# Mutating a nanobody against a Corynebacterium O-methyltransferase

The target is an O-methyltransferase from Corynebacterium, possibly one domain of it: MTDELRFYLESTTELDPTLEQAYEDAHEFGLPVPDIVTGRLLTTLTAATQAQAAIAITPAANVVGLYLLAGLGTNGILTCVAPEPEHQRFARQAFRSAGYSPSRIRFLPSRPLDVMGRLASHSYQLIYAEISPVDLKALVNTALPLLTTGGSIILPDVLFSGALIDEFRATRDMIAAREADEYICALEGVYVTRLPLGSGMTIITKLA

The starting nanobody, numbered sequentially, is: EVQLVESGGGLVQAGGSLRLSCVASGITHRLLIAAWYRQPPGNERDWVATIIVGRTYYADSVKGRFTVSRDNAKNTLYLQMNSLEPEDTATYYCWDKKSDIWGQGTLVTVSS

The two are predicted to dock like this:
């Protein structure tokens, strides 16, 4: 996908003022955020699956959470997992500004791999996860049991813009990412789709 | 009144570098979505580079040579131009999506 196409898509997609402010806040704090197209995909997936429960594993829950909440059903619950209290404060602020009731959001101030095993199985339609490449396989193994049938795990920026092919410059993270990609593509009982969004997005959908 | 003012243009030899600045004044918003365009002499205005919510995008002709960045505290957009070629000769304009305004332009001339 050319940068001209990305510019067209990103610049012609409207951002409401609450999302604009959330992006500004994340930028001020140096938090990585999804591009606008990725964010709109999250809204679309939660709406299209009629999701009632989603998990966001990200420092920038203010941005990602707004996208997920926009697609969740009126009584749908968003669970935000991040260990930093400051990130949770930004998210609470953004959600309140957008008019979402606090009863729709659960904050877990924990590392993902420390808390995910205690969440209810077969309960979530969408799990969005930003995590270190060395933890990707563990995250996927922990997240799959949490999904309902037809639910999906969304892994942004896990394909290093295709640099995983280049064995001569493989860092520890790139080696781990390649191993995780091979593992994910060999999983049974799922559909795996890889998209050229960001530096490469992997979607894992549970079949049964 | 919202204004965008470009600066930093000038004459440079091929292979050289320049850094352009675009200062926004009279706005109450940040340059969240902003771009650089250029108009070569006698030609139409071409897209060069864009910054959108902290992500950057580049025309193929400038990828790897040009870098767009933003200083939030100064409401200033930058374009770092390296390895300049005579084909980069143009008037460079900045654009802010939210106000939909253009700067007046700054001339860059790259000599052989």
């Amino acid at each position: 996908m050319t940068d001209e196409l990305r510019f067209y898509l990103e610049s012609t997609t409207e951002l409401d003022p609450t999302l604009e402010q959330a992006y500004e806040d994340a930028h001020e704090f140096g938090l990585p955020v999804p591009d606008i197209v990725t964010g709109r995909l999250l809204t679309t997936l939660t709406a299209a699956t009629q999701a009632q429960a989603a998990i966001a594993i990200t420092p920038a829950a203010n941005v990602v959470g707004l996208y997920l909440l926009a697609g969740l059903g009126t009584n749908g619950i968003l669970t935000c997992v991040a260990p930093e209290p400051e990130h949770q404060r930004f998210a609470r602020q953004a959600f309140r500004s957008a008019g979402y009731s606090p009863s729709r959001i659960r904050f877990l101030p924990s590392r993902p791999l420390d808390v995910m095993g205690r969440l209810a199985s077969h309960s979530y339609q969408l799990i969005y996860a930003e995590i270190s490449p060395v933890d990707l396989k563990a995250l996927v193994n922990t997240a799959l049991p949490l999904l309902t049938t037809g639910g999906s795990i969304i892994l942004p920026d896990v394909l290093f813009s295709g640099a995983l092919i280049d064995e001569f410059r493989a860092t520890r993270d790139m080696i781990a990412a390649r191993e995780a990609d091979e593992y994910i593509c060999a999983l049974e009982g799922v559909y795996v789709t890889r998209l050229p969004l960001g530096s490469g997005m992997t979607i894992i959908t549970k079949l049964a | 009144e919202v204004q965008l003012v470009e600066s930093g243009g000038g004459l440079v030899q091929a292979g050289g570098s320049l850094r352009l600045s675009c200062v926004a004044s009279g706005i109450t918003h940040r340059l969240l979505i902003a771009a650089w365009y250029r108009q070569p002499p006698g030609n139409e205005r071409d897209w060069v580079a864009t910054i959108i919510v902290g992500r950057t995008y580049y025309a193929d002709s400038v990828k790897g040579r040009f870098t767009v960045s933003r200083d939030n505290a100064k409401n200033t957009l930058y374009l770092q131009m390296n390895s300049l070629e005579p084909e980069d000769t143009a008037t460079y304009y900045c654009w802010d999506k939210k106000s939909d305004i253009w700067g007046q332009g700054t001339l860059v001339t790259v000599s052989s």

All structures and binding effects here are computed estimates, and it would take experiments to confirm them.

## L32R

We begin in the nanobody's CDR1, where L32 rests against the target's E20 and E24. With arginine there, the candidate scores below the starting design, which remains our incumbent. No reliable binding pose emerges, so contacts cannot tell us why a positive charge fares poorly beside two glutamates.

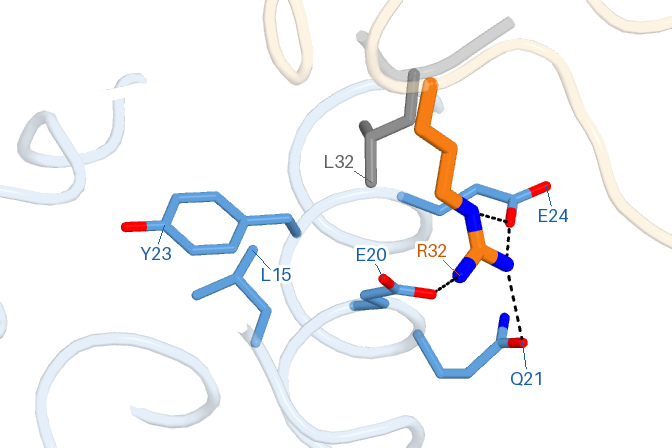
L32R near target E20 and E24, with the old side chain gray, the new one orange and target residues blue. In every panel, a dashed line is a polar contact in that particular model; the text counts only contacts that most of the models share.

## T50Y

In CDR2, T50 touches the target's F7. Tyrosine brings a predicted gain and is carried forward. It contacts both F7 and E10, and the binder's A35 now meets F7 too. The benefit may come from shifted neighbors as much as from the ring itself.

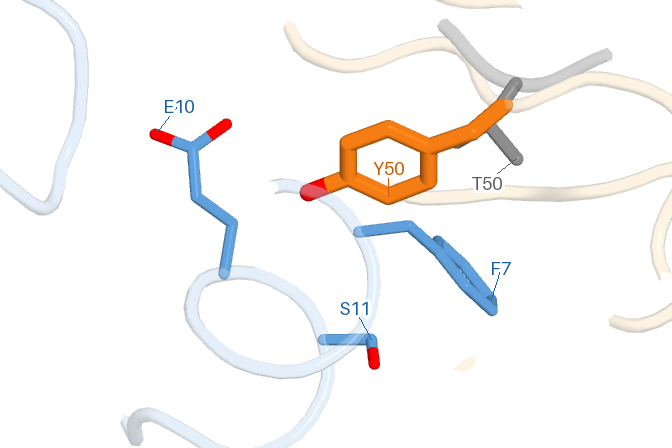
T50Y with target F7, E10 and S11.

## K98Y

Over in CDR3, K98 forms a salt bridge with the target's E20. Swap in tyrosine, and the candidate is expected to be a weaker binder than the incumbent. The ring only grazes E20, probably a poor substitute for paired charges.

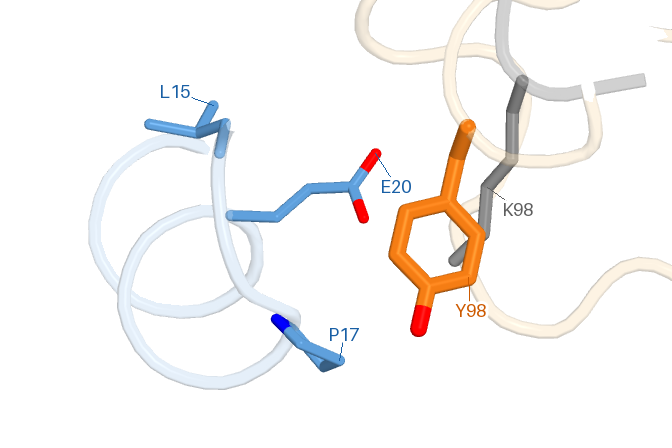
K98Y beside target L15, P17 and E20.

## K97V

Next door, K97 lies against the target's S11 and hydrogen-bonds to the backbone of T13. Valine gives a predicted loss. It finds target F7, but the binder's A35 and Y37 lose touch with that ring. Its side chain cannot donate a hydrogen bond, which likely contributes.

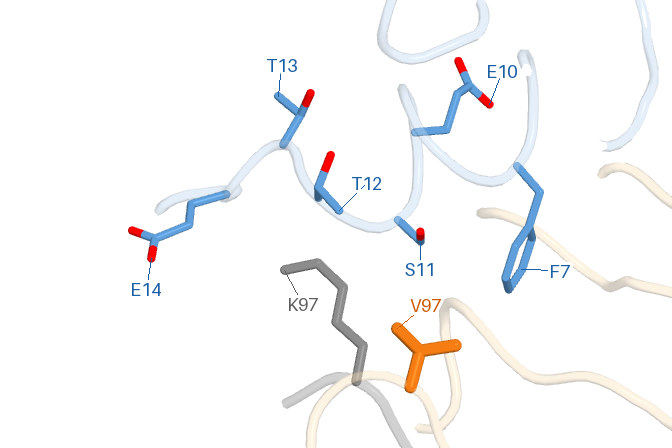
K97V with target F7, S11 and T13.

## R55S

CDR2's R55 makes a salt bridge with target E10, hydrogen-bonds to the backbone of target V33 and P34, and touches D35. The serine candidate scores below the incumbent. S55 holds no lasting contact, presumably because it is too short to span the target's helix and loop.

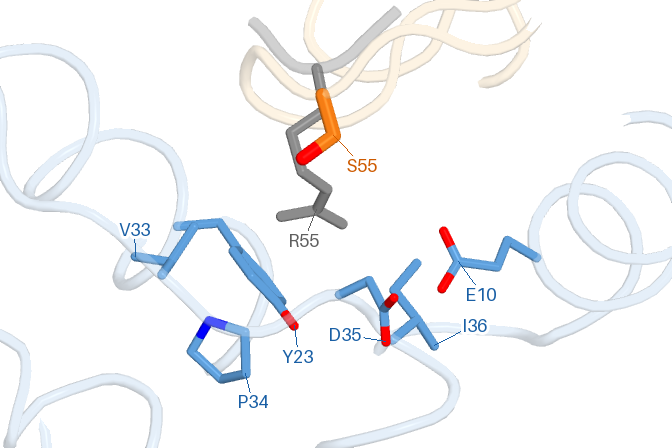
R55S with target E10, V33, P34 and D35.

## Y50K

Back at binder position 50, we put lysine in place of the tyrosine that contacts target F7 and E10. The predicted loss is large. The model settles on no convincing pose, so we can only suspect that a charge is unwelcome against the hydrophobic F7.

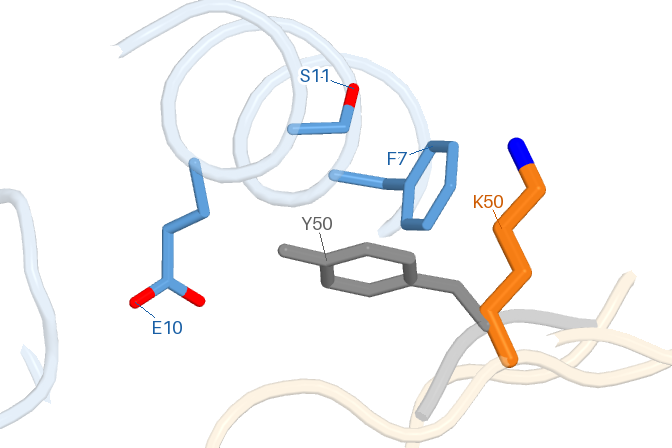
Y50K near target F7, E10 and S11.

## K98I

Now isoleucine replaces the binder's K98, the salt-bridge partner of target E20. This candidate falls far below the incumbent in score. Its placement is uncertain, but both uncharged replacements here point to the value of that salt bridge.

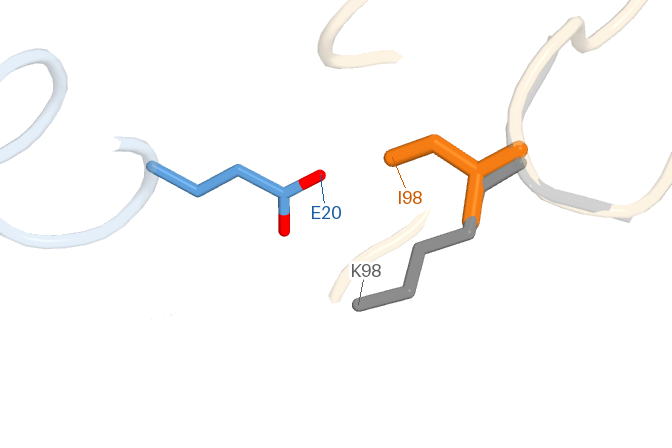
K98I laid onto the earlier design's pose, beside target E20.

## L32S

In the incumbent, CDR1's L32 leans on target E20. What does serine do? It scores about level, and we keep leucine. S32 still touches E20 and hydrogen-bonds to both E20 and E24, so polar contacts plausibly make up for the lost bulk.

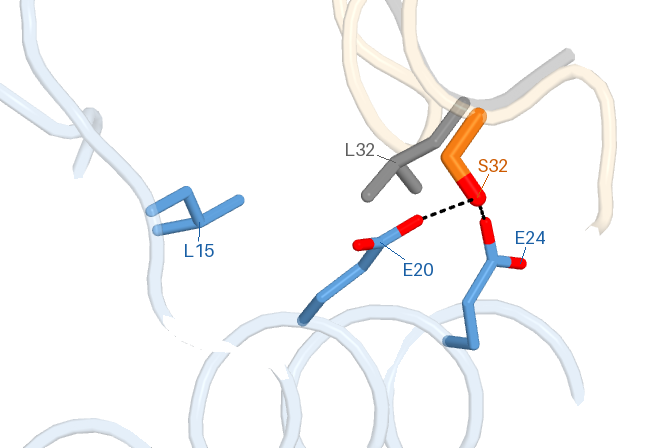
L32S with target E20 and E24.

## Y57F

CDR2's Y57 sits against the target's D3 and R6, and phenylalanine removes just its hydroxyl. The result is a predicted loss. The ring keeps both contacts, yet the binder's Y58 and K97 lose hydrogen bonds to target D3 and T13. Perhaps the hydroxyl helps seat the nanobody, though the contacts do not show how.

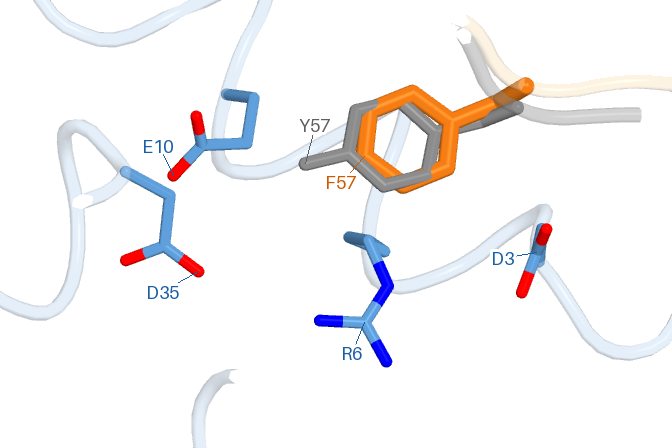
Y57F with target D3, R6 and E10.

## V53F

Also in CDR2, V53 touches the target's Y23 and H27. With phenylalanine, the candidate is expected to be a much stronger binder, and it becomes the incumbent. F53 nestles against target L15, Y23 and E24, while the binder's Y57 gains a hydrogen bond to E10. A broad ring likely covers this partly hydrophobic patch better than valine can.

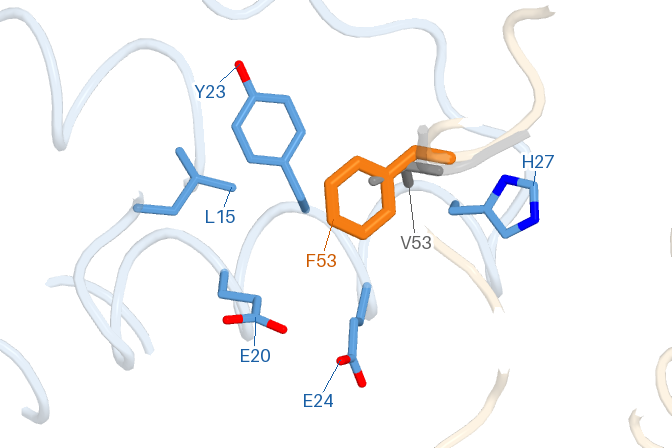
V53F among target L15, Y23, E24 and H27.

## A35F

The binder's A35, in CDR1, currently has no consistent contact with the target. Enlarge it to phenylalanine, and the candidate scores far below the incumbent. The ring does reach target F7 and S11, but binder F53 loses E24 and Y57 loses its bond to E10. The added bulk may push better contacts out of place.

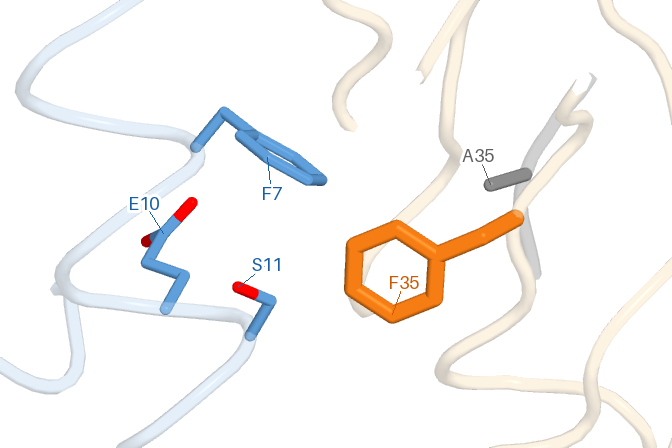
A35F with target F7, E10 and S11.

## Y57R

The binder's Y57 now touches target D3, R6 and E10, hydrogen-bonding to E10. Arginine here produces a large predicted loss. R57 lies against R6, positive beside positive, and the other two contacts vanish. Repulsion probably compounds the loss of tyrosine's interactions.

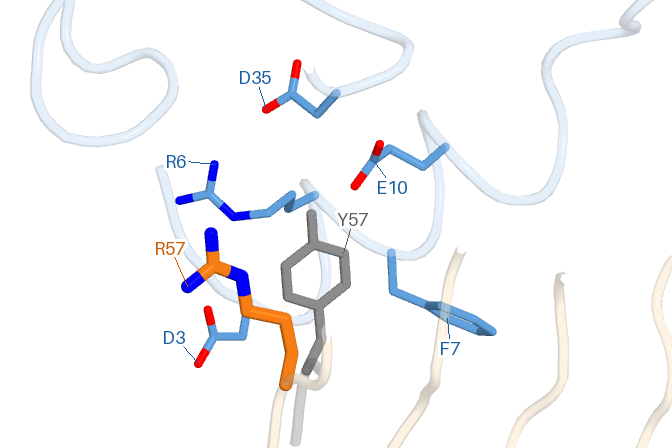
Y57R with target D3, R6 and E10.

## L32Y

We return to CDR1's L32, now resting on target E24, and try tyrosine. This candidate scores above the incumbent and takes its place. Y32 stretches along target E24, H27 and E28 and hydrogen-bonds to E28. It seems to combine a packing surface, as leucine offers, with a hydroxyl, as serine does.

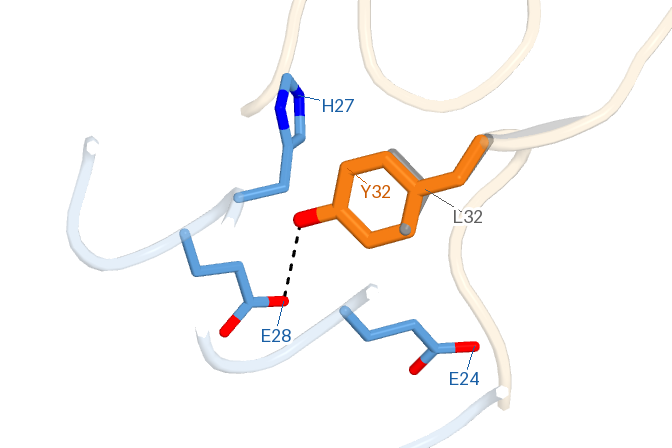
L32Y along target E24, H27 and E28.

## F53L

At this point the binder's F53 contacts target Y23, E24 and H27. The leucine version is expected to be a far weaker binder. L53 keeps Y23 and H27, even bonding to H27 through its backbone, but loses E24. Taken with valine, this suggests that the site wants an aromatic ring's breadth, beyond mere hydrophobicity.

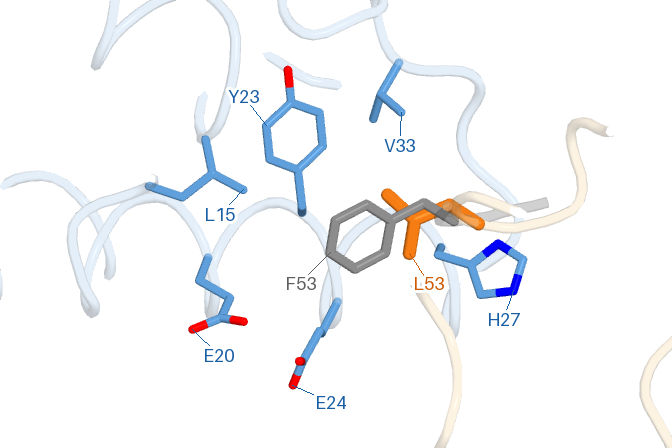
F53L with target Y23, E24 and H27.

## Y50G

The binder's Y50 lies across target F7, E10 and S11, and glycine removes that side chain entirely. We get a predicted gain and a new incumbent. G50 scarcely brushes F7, but binder A35 and I52 pick up that ring, and I33 reaches S11. The freed space probably lets these neighbors close in. Tyrosine's earlier advantage over threonine, in a different background, need not have meant that bulk was required.

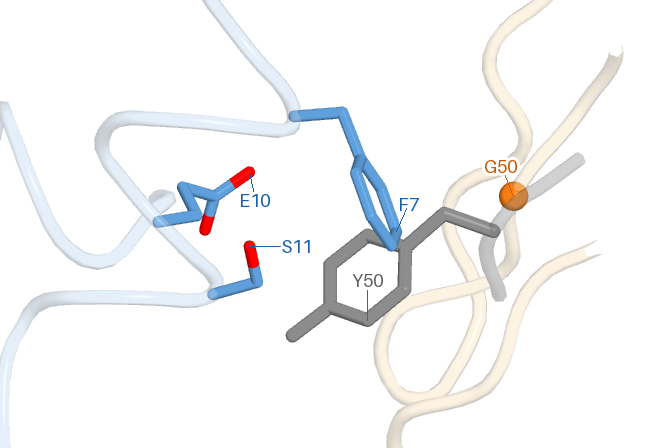
Y50G with target F7, E10 and S11.

## Y57E

Here the binder's Y57 contacts target D3, R6 and F7 and hydrogen-bonds to E10. With glutamate, the candidate scores below the incumbent. E57 keeps D3 and forms a salt bridge with R6, but leaves F7 and brings negative charge near E10. Among these mixed charges, either sign apparently meets a repelling neighbor.

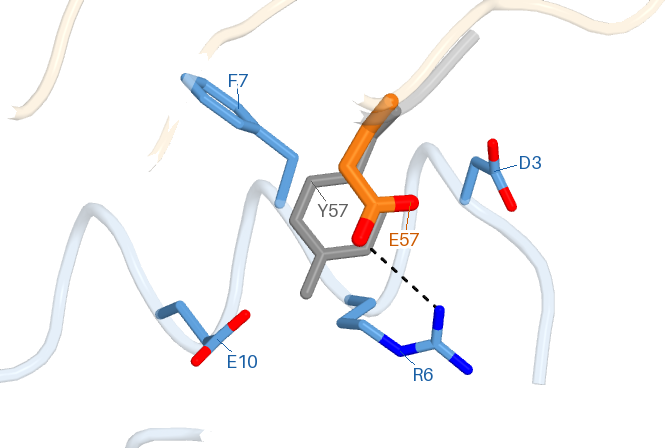
Y57E with target D3, R6, F7 and E10.

## What this target wants

The best design carries L32Y, T50G (by way of tyrosine) and V53F. It scores far above the start, with a confidently predicted interface: EVQLVESGGGLVQAGGSLRLSCVASGITHRLYIAAWYRQPPGNERDWVAGIIFGRTYYADSVKGRFTVSRDNAKNTLYLQMNSLEPEDTATYYCWDKKSDIWGQGTLVTVSS

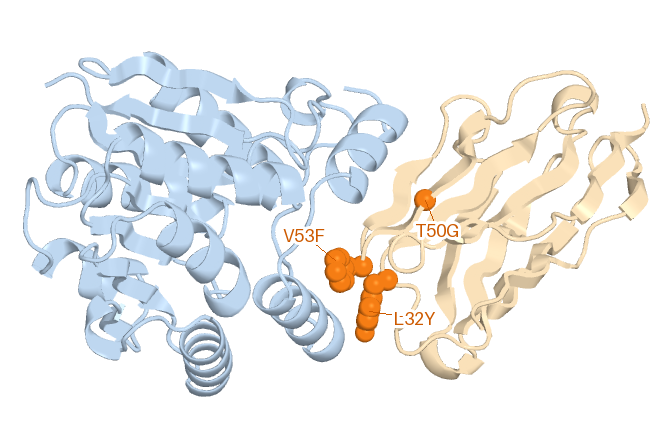
The final complex, with the target pale blue, the binder pale orange and side chains that differ from the start as orange spheres.

The predictions favor a binder that engages two helical stretches of the target. On the first, the target's F7 is surrounded by binder A35, W47, I52, Y57 and W95. Keep position 35 small and position 50 uncharged, with glycine preferred in this design. Position 57 does best as tyrosine, which lies against D3 and R6 and offers a hydroxyl to E10.

On the second stretch, the predictions favor aromatic rings: phenylalanine at binder position 53, against target L15, Y23 and E24, and tyrosine at 32, reaching E28. Around these, retain the binder's long positive side chains, with R55 by target D35, K97 by S11 and E14, and K98 paired with E20.

Avoid uncharged replacements for those three, a smaller aliphatic residue at 53, and either charge at 57. Although this surface is acidic, adding positive charge at binder position 32, 50 or 57 gives a predicted loss each time.